Changing a minibinder against a Vibrio NAD(P)H-binding protein

The target was a Vibrio NAD(P)H-binding protein, possibly one domain of it: MEILVLGATGNTGSEVVRQLKQVGASFGVMARNLDAATKLDLNPDQVRVSNYDDVDTMIEAMKGIKKIYVAMPAHPNNQQWMKNTVAAAKAAGVELIVKLSGMGAKLTRGQKLFARML

The starting binder had 65 residues: SEEMARAAARAAIELLYKAKGKGIIPVAIPKTYEKTKRPYTIDFTILFPKDVKEGDPVDDIPALQ

Predicted starting complex, target first:
Amino acid sequence: MEILVLGATGNTGSEVVRQLKQVGASFGVMARNLDAATKLDLNPDQVRVSNYDDVDTMIEAMKGIKKIYVAMPAHPNNQQWMKNTVAAAKAAGVELIVKLSGMGAKLTRGQKLFARML
Amino acid sequence: SEEMARAAARAAIELLYKAKGKGIIPVAIPKTYEKTKRPYTIDFTILFPKDVKEGDPVDDIPALQ
């Protein structure tokens, strides 16, 4: 598997999974448990079970992965989870991270920050 | 919205295959706010993990989507 999707059961993550299936990409998803395979209609072999708070589990989940897409869940720890993700990606030899940072109308700097936090 | 999610996913996949530089990449989509006629944007942060140094920012603004 070349691509790993983090946040795969979320709004944008599930659509990334759907479109990766359509183009026949070699990909997996990182999830807390194997229920993600049923929810996303994936082979269980495409699910890498991991915990955002445990970098060692993330390194193992990223074994052989070249590129990751990340949409962090809304959570007080999401900054630390992103730091853990980057640390694990570096240790596992991941070459590229594409992270969703915000969605919304093009706004002033202050309004853009507010829209991203929603 | 499903339209926003599809646009975000399309842009994310293009970046997964084609990204060449790090940083925040705004992507405009063909949808506007009704009142302001401003385009919707989707911001992505591009990182190359081997180039990230201790103390480097990995995300200045948390994603909430």
């Amino acid at each position: 598997m070349e691509i790993l999707v983090l946040g795969a059961t979320g709004n944008t993550g599930s659509e990334v999974v759907r479109q990766l299936k359509q183009v026949g990409a070699s990909f997996g998803v990182m999830a807390r448990n194997l229920d993600a395979a049923t929810k996303l209609d994936l082979n269980p072999d495409q699910v890498r079970v991991s915990n955002y708070d445990d970098v060692d589990t993330m390194i193992e989940a990223m074994k052989g992965i070249k590129k990751i897409y990340v949409a962090m869940p809304a959570h007080p720890n999401n900054q630390q989870w992103m730091k853990n993700t980057v640390a694990a990606a570096k240790a596992a030899g991941v070459e590229l991270i594409v992270k969703l940072s915000g969605m919304g109308a093009k706004l002033t700097r202050g309004q853009k920050l507010f829209a991203r936090m929603l | 919205s499903e339209e926003m999610a599809r646009a975000a996913a399309r842009a994310a996949i293009e970046l997964l295959y084609k990204a060449k530089g790090k940083g925040i990449i705004p992507v405009a989509i063909p949808k506007t706010y009704e009142k302001t006629k401003r385009p919707y944007t989707i911001d992505f942060t591009i990182l190359f993990p081997k180039d990230v140094k201790e103390g480097d920012p990995v995300d200045d603004i948390p994603a909430l989507q």

Positions below refer to the binder, and residues named like Y69 are the target's unless marked otherwise. The binder's helix lay against T12, E15, V16, Q19, L20 and Y69. Its second strand paired with the target's backbone from I97 to G104, and the following loop reached the helix carrying M82, V86 and K90. All structures and effects here are a model's predictions, plausible but untested.

The first mutant changed R to K at position 6, D to E at position 59 and L to G at position 64. The arginine had touched E15 and Q19, the aspartate had a salt bridge to K99, and the leucine grazed A74. The set was predicted to be harmless, and the start remained the current lead. Lysine kept arginine's contacts while the other two positions let go, suggesting that the salt bridge was dispensable.

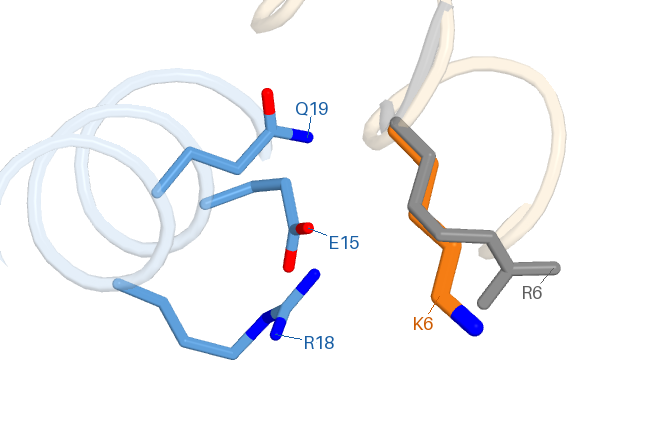
R to K at position 6 near E15, R18 and Q19, with the old side chain gray, the new one orange and target residues blue. These views use one predicted model apiece and draw its polar contacts as dashes; the discussion ignores those that don't recur across predictions.

Next came F to K at position 48, which had rested on L96, and Q to M at position 65, which brushed L100. The prediction was neutral, and neither was kept. Lysine only grazed E95, methionine had no steady partner, and binder A19 and P49 also left L96, so covering that leucine seemed optional.

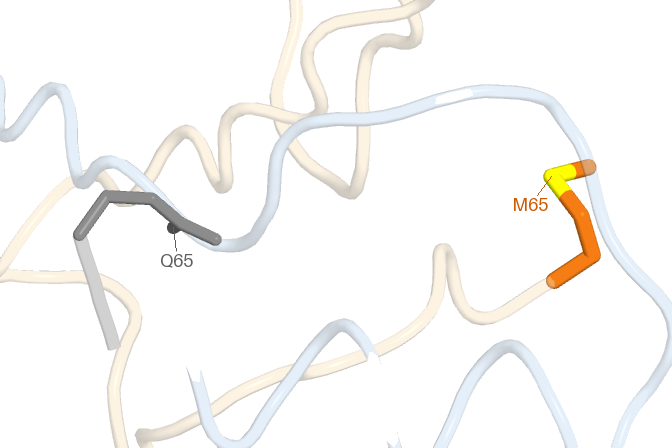
Q to M at position 65, with the old binder overlaid on the new pose and no target residue close enough to draw.

Y to T at position 40 was paired with Q to E at position 65, replacing contact with G104 and the light touch on L100. This too was predicted to be harmless, without displacing the current lead. The binder shifted, threonine met L107, and binder T41 lost its backbone hydrogen bond to G104, perhaps an even trade.

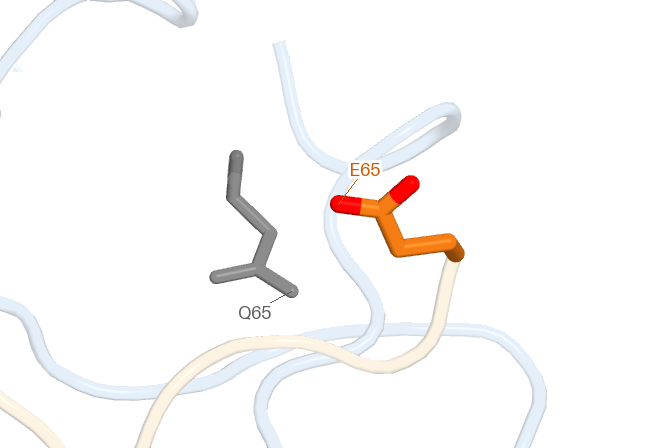
Q to E at position 65, with the old binder overlaid on the new pose and no target residue in range.

Another mutant changed A to T at position 5, Y to M at position 33 and V to Y at position 58. The alanine had touched N11, the tyrosine nothing steadily, and the valine M82, K83 and V86. With no real difference predicted, the start stayed. Threonine moved to E15, and the new tyrosine kept valine's partners, apparently fitting without adding anything.

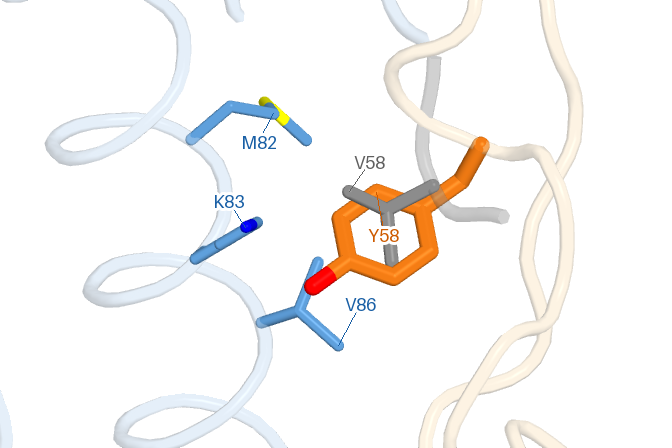
V to Y at position 58, beside M82, K83 and V86.

Then came A to G at position 12, D to Y at position 43 and L to F at position 47. The alanine had sat on Y69. In the strand, the aspartate paired with the backbone of S101 and G102 and formed a salt bridge to K112, while the leucine paired with I97. The combination was predicted to be helpful and became the current lead. The pairing survived, with tyrosine now lying on G102 and L107 and phenylalanine on M82, I97 and K99. Glycine may have let the helix settle closer, since binder A8 gained a backbone hydrogen bond to Y69. No change could be credited alone.

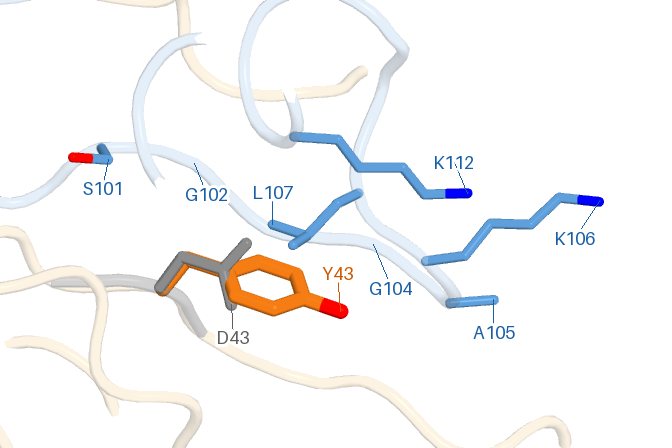
D to Y at position 43, near S101, G102, L107 and K112.

On that background, R to H at position 10, P to A at position 49 and P to Y at position 57 were tried. The arginine had a backbone hydrogen bond to Q19, position 49 nestled among A89, K90 and V94 through I97, and position 57 had no steady contact. The model predicted harm. Histidine kept the bond and tyrosine reached K83 and V86, but alanine made only a backbone bond to E95. Emptying the proline's niche was a likely cost.

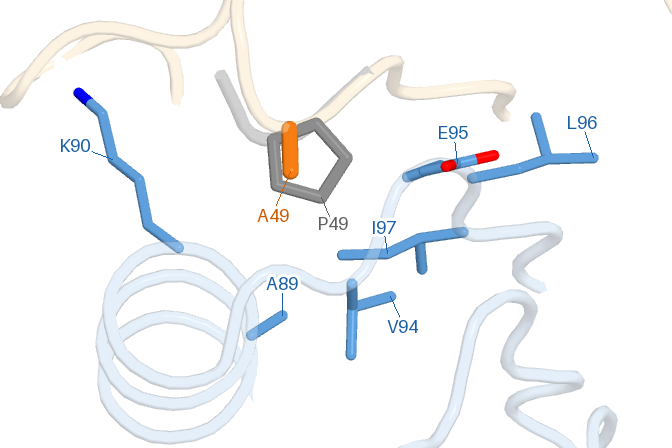
P to A at position 49, among A89, K90 and V94 through I97.

G to W at position 23, a loop site without steady target contact, came with I to E at position 42, which had leaned on M103. The pair was predicted to be harmful. Neither new side chain engaged the target, and binder I46 slipped off V98. A carboxylate was probably a poor partner for the nonpolar methionine.

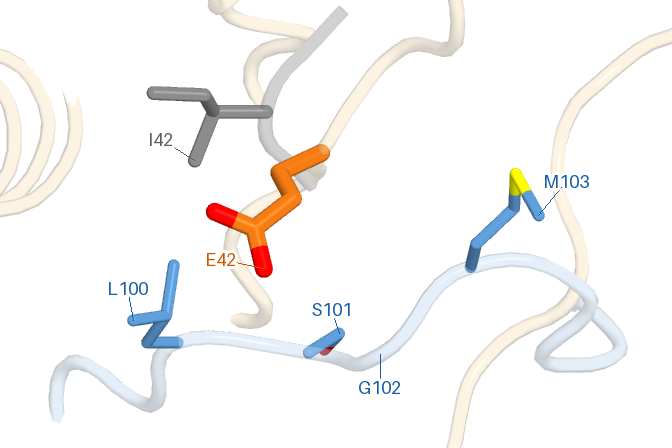
I to E at position 42, alongside L100 through M103.

The next changes were I to V at position 13, G to E at position 23 and A to R at position 63. The isoleucine had fitted against V16, Q19, L20 and Y69, the glycine was free, and the alanine skimmed A74 and S101. These were predicted to be very harmful. Valine retained only L20, and neither charged residue found a partner. Lost nonpolar packing under the helix plausibly contributed.

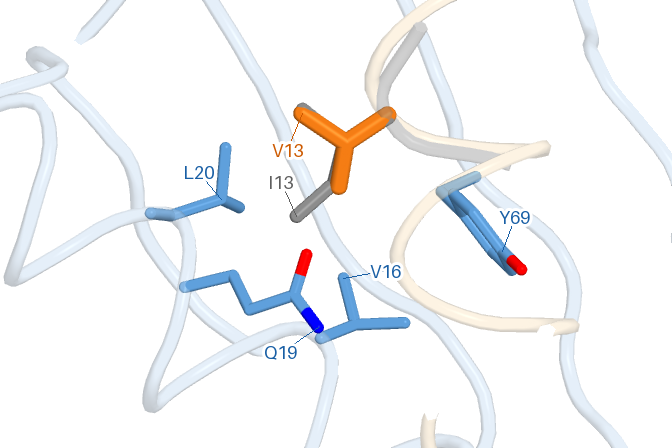
I to V at position 13, facing V16, Q19, L20 and Y69.

One mutant combined M to E at position 4, Y to F at position 40 and F to L at position 47. The old residues had respectively touched M103, grazed G104, and covered M82, I97 and K99. The predicted effect was harmful. Glutamate stayed on M103, which position 40 now brushed, but leucine kept only the backbone bond to I97, suggesting that the ring at position 47 mattered.

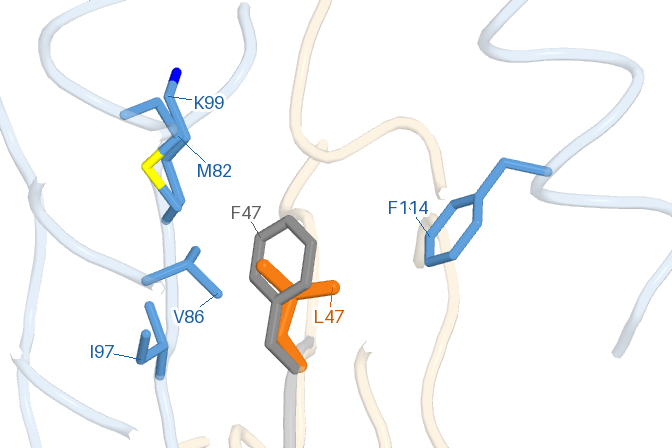
F to L at position 47, near M82, V86, I97 and K99.

A to N at position 9, K to I at position 22 and Y to D at position 43 followed. The alanine had touched E15 and V16, the lysine nothing steadily, and the tyrosine ring G102 and L107. Predicted to be harmless, this mutant was not adopted. Asparagine added hydrogen bonds to T12 and Y69, while aspartate kept the strand pairing and formed a salt bridge with K106. Either the tyrosine was dispensable or these polar contacts compensated.

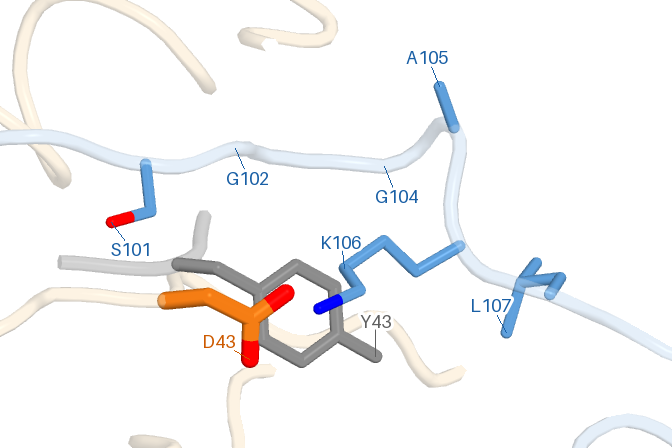
Y to D at position 43, near S101, G102, K106 and L107.

In the loop, P to Y at position 49 replaced the proline seated by A89, K90 and V94 through I97, and V to S at position 58 replaced the valine on K83 and V86. The predicted harm was large. Tyrosine held K90, E95 and I97 but missed the rest, serine disengaged, and binder V52 lost V86 and K90. The loop probably fitted the target helix less snugly.

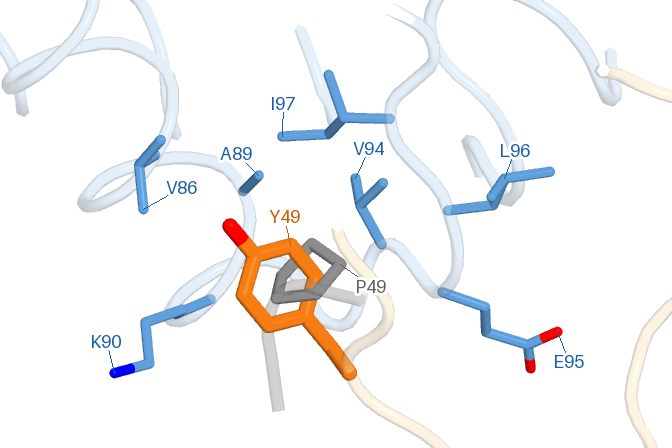
P to Y at position 49, with V86, A89, K90 and V94 through I97.

Next were G to M at position 12, L to M at position 15 and P to S at position 39. The glycine had only just reached Y69 and V98, the leucine lay on V98, and the proline grazed A105. Together they were predicted to be very harmful. Position 12 now pressed on V16 and Y69, position 15 kept V98, and serine made a backbone bond to K106. However, binder A8 lost Y69 and L100 and binder I13 lost V16, as though the added bulk propped the helix away.

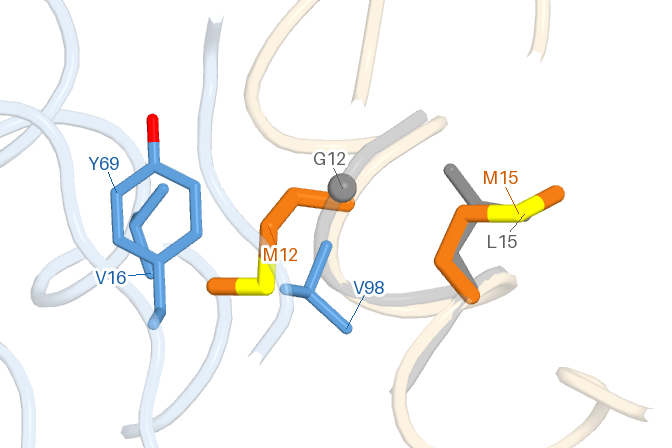
G to M at position 12 and L to M at position 15, with V16, Y69 and V98.

In the strand, Y to F at position 40 accompanied F to W at position 44. The tyrosine had brushed G104, and the phenylalanine lay across V98, K99 and L100. This pair was predicted to be helpful, making it the current lead. Position 40 settled on G104, and tryptophan kept the old packing while hydrogen bonding to Y69. Its indole, both a nonpolar surface and a donor, likely suited that spot, although neither change was tested alone.

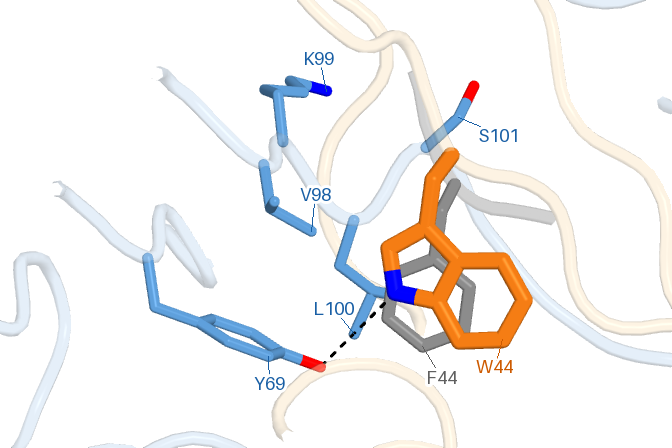
F to W at position 44, with Y69 and V98 through S101.

L to A at position 15 and I to V at position 46 each altered a residue resting on V98. The result was predicted to be strongly harmful. Alanine still reached V98, but valine only skimmed it, and binder W44 lost its bond to Y69. The shorter side chains probably underfilled this nonpolar patch.

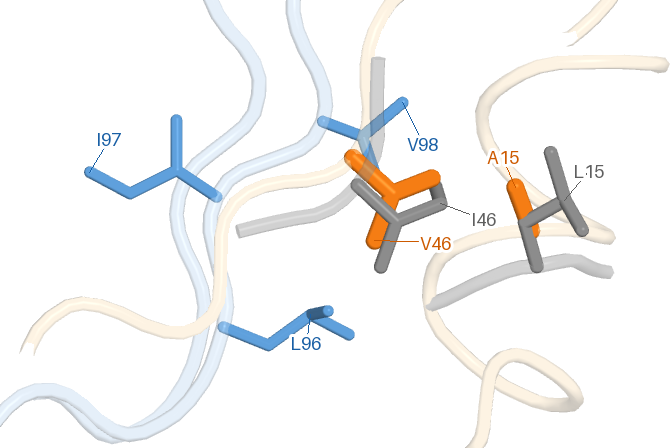
L to A at position 15 and I to V at position 46, by L96, I97 and V98.

Another set changed I to A at position 13, T to V at position 41 and F to A at position 47. The isoleucine had contacted V16, Q19 and L20, the threonine paired with G104, and the phenylalanine covered M82, V86, I97 and K99. Severe harm was predicted. The backbone bonds to G104 and I97 persisted, but both alanines gave up the packing, so strand pairing apparently could not substitute for buried side chains.

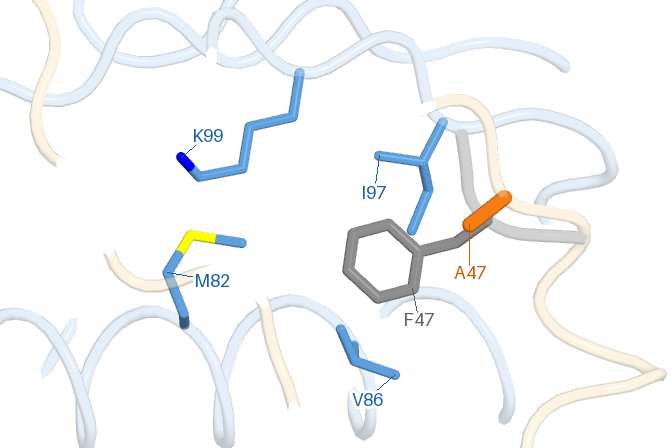
F to A at position 47, facing M82, V86, I97 and K99.

W to Y at position 44 came with V to A at position 58. The tryptophan had bonded to Y69 while covering V98 through L100, and the valine touched M82 and K83. These were predicted to be harmless, and the current lead stood. Alanine lost contact, but tyrosine reproduced both the packing and the hydrogen bond, suggesting that either polar aromatic could serve.

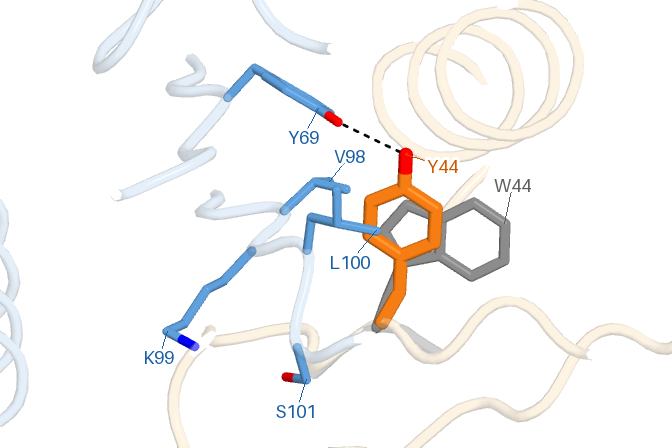
W to Y at position 44, with Y69 and V98 through S101.

M to E at position 4 and F to L at position 47 returned, now with R to A at position 10. The methionine had touched M103, the phenylalanine M82, V86, I97 and K99, and the arginine Q19. The trio was predicted to be harmful. The M103 and Q19 contacts remained, but leucine reached only I97, and binder W44 lost its Y69 bond. This again pointed to the ring, though the glutamate was present both times and may have shared the blame.

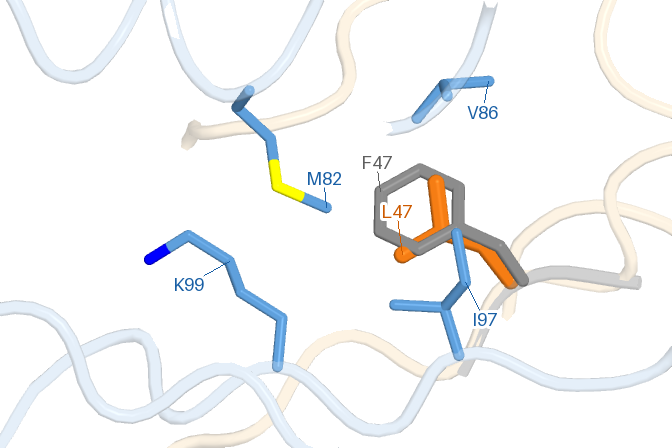
F to L at position 47, beside M82, V86, I97 and K99.

Then came T to E at position 45, F to Y at position 48 and Q to H at position 65. The threonine had paired with K99 and touched F114, the phenylalanine sat on L96, and the glutamine grazed N11. The prediction was a harmful one. Glutamate gained a salt bridge to K99 and a hydrogen bond to S101, tyrosine kept L96, and histidine was free. Binder D59 lost its backbone bond to K99 and binder I46 left V98, so the new charge may have disturbed its neighbors.

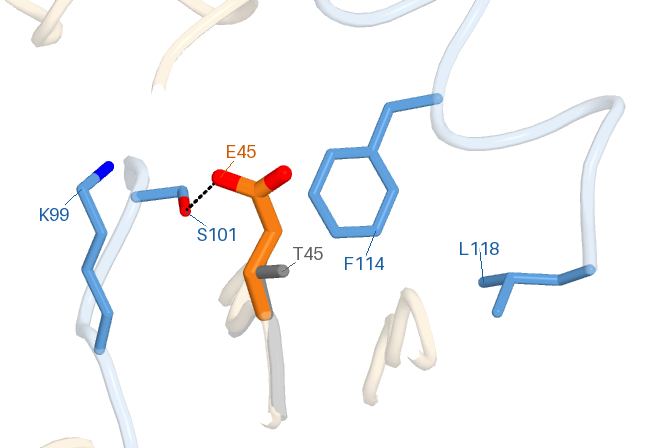
T to E at position 45, among K99, S101, F114 and L118.

Y to N at position 17 was combined with K to F at position 50. The tyrosine had lightly touched I3, A25 and K67, and the lysine K90. This mutant was predicted to be harmful. The new residues brushed only K67 and K90, and binder D59 lost its hold on K99. The local contacts did not clearly explain the result.

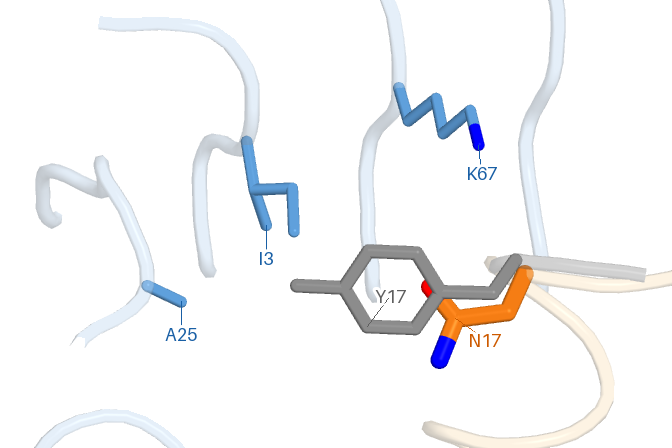
Y to N at position 17, near I3, A25 and K67.

The best design overall was this: SEEMARAAARAGIELLYKAKGKGIIPVAIPKTYEKTKRPFTIYWTIFFPKDVKEGDPVDDIPALQ

It carried binder G12, F40, Y43, W44 and F47, and was predicted to be far better than the start, with a confidently modelled interface.

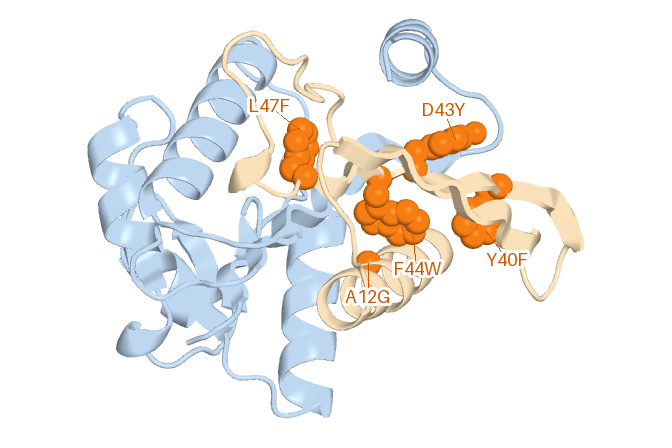
The whole final complex, with the target pale blue, the binder pale orange and side chains that differ from the start as orange spheres.

The predictions favored a binder strand paired along I97 to G104 and backed by well-fitted nonpolar side chains. That meant phenylalanine at position 47 against M82, V86 and I97, isoleucine at position 42 on M103, and isoleucine at position 46 with leucine at position 15 over V98. Position 44 suited tryptophan or tyrosine, able to hydrogen bond to Y69. The helix did best with glycine at position 12 and isoleucine at position 13, and the loop with proline at position 49. Since changes always came in groups, these assignments are inferences. The model disfavored mutants that shortened those nonpolar anchors, added bulk at position 12, replaced that proline, or put glutamate at position 42 or 45, even when a new salt bridge formed.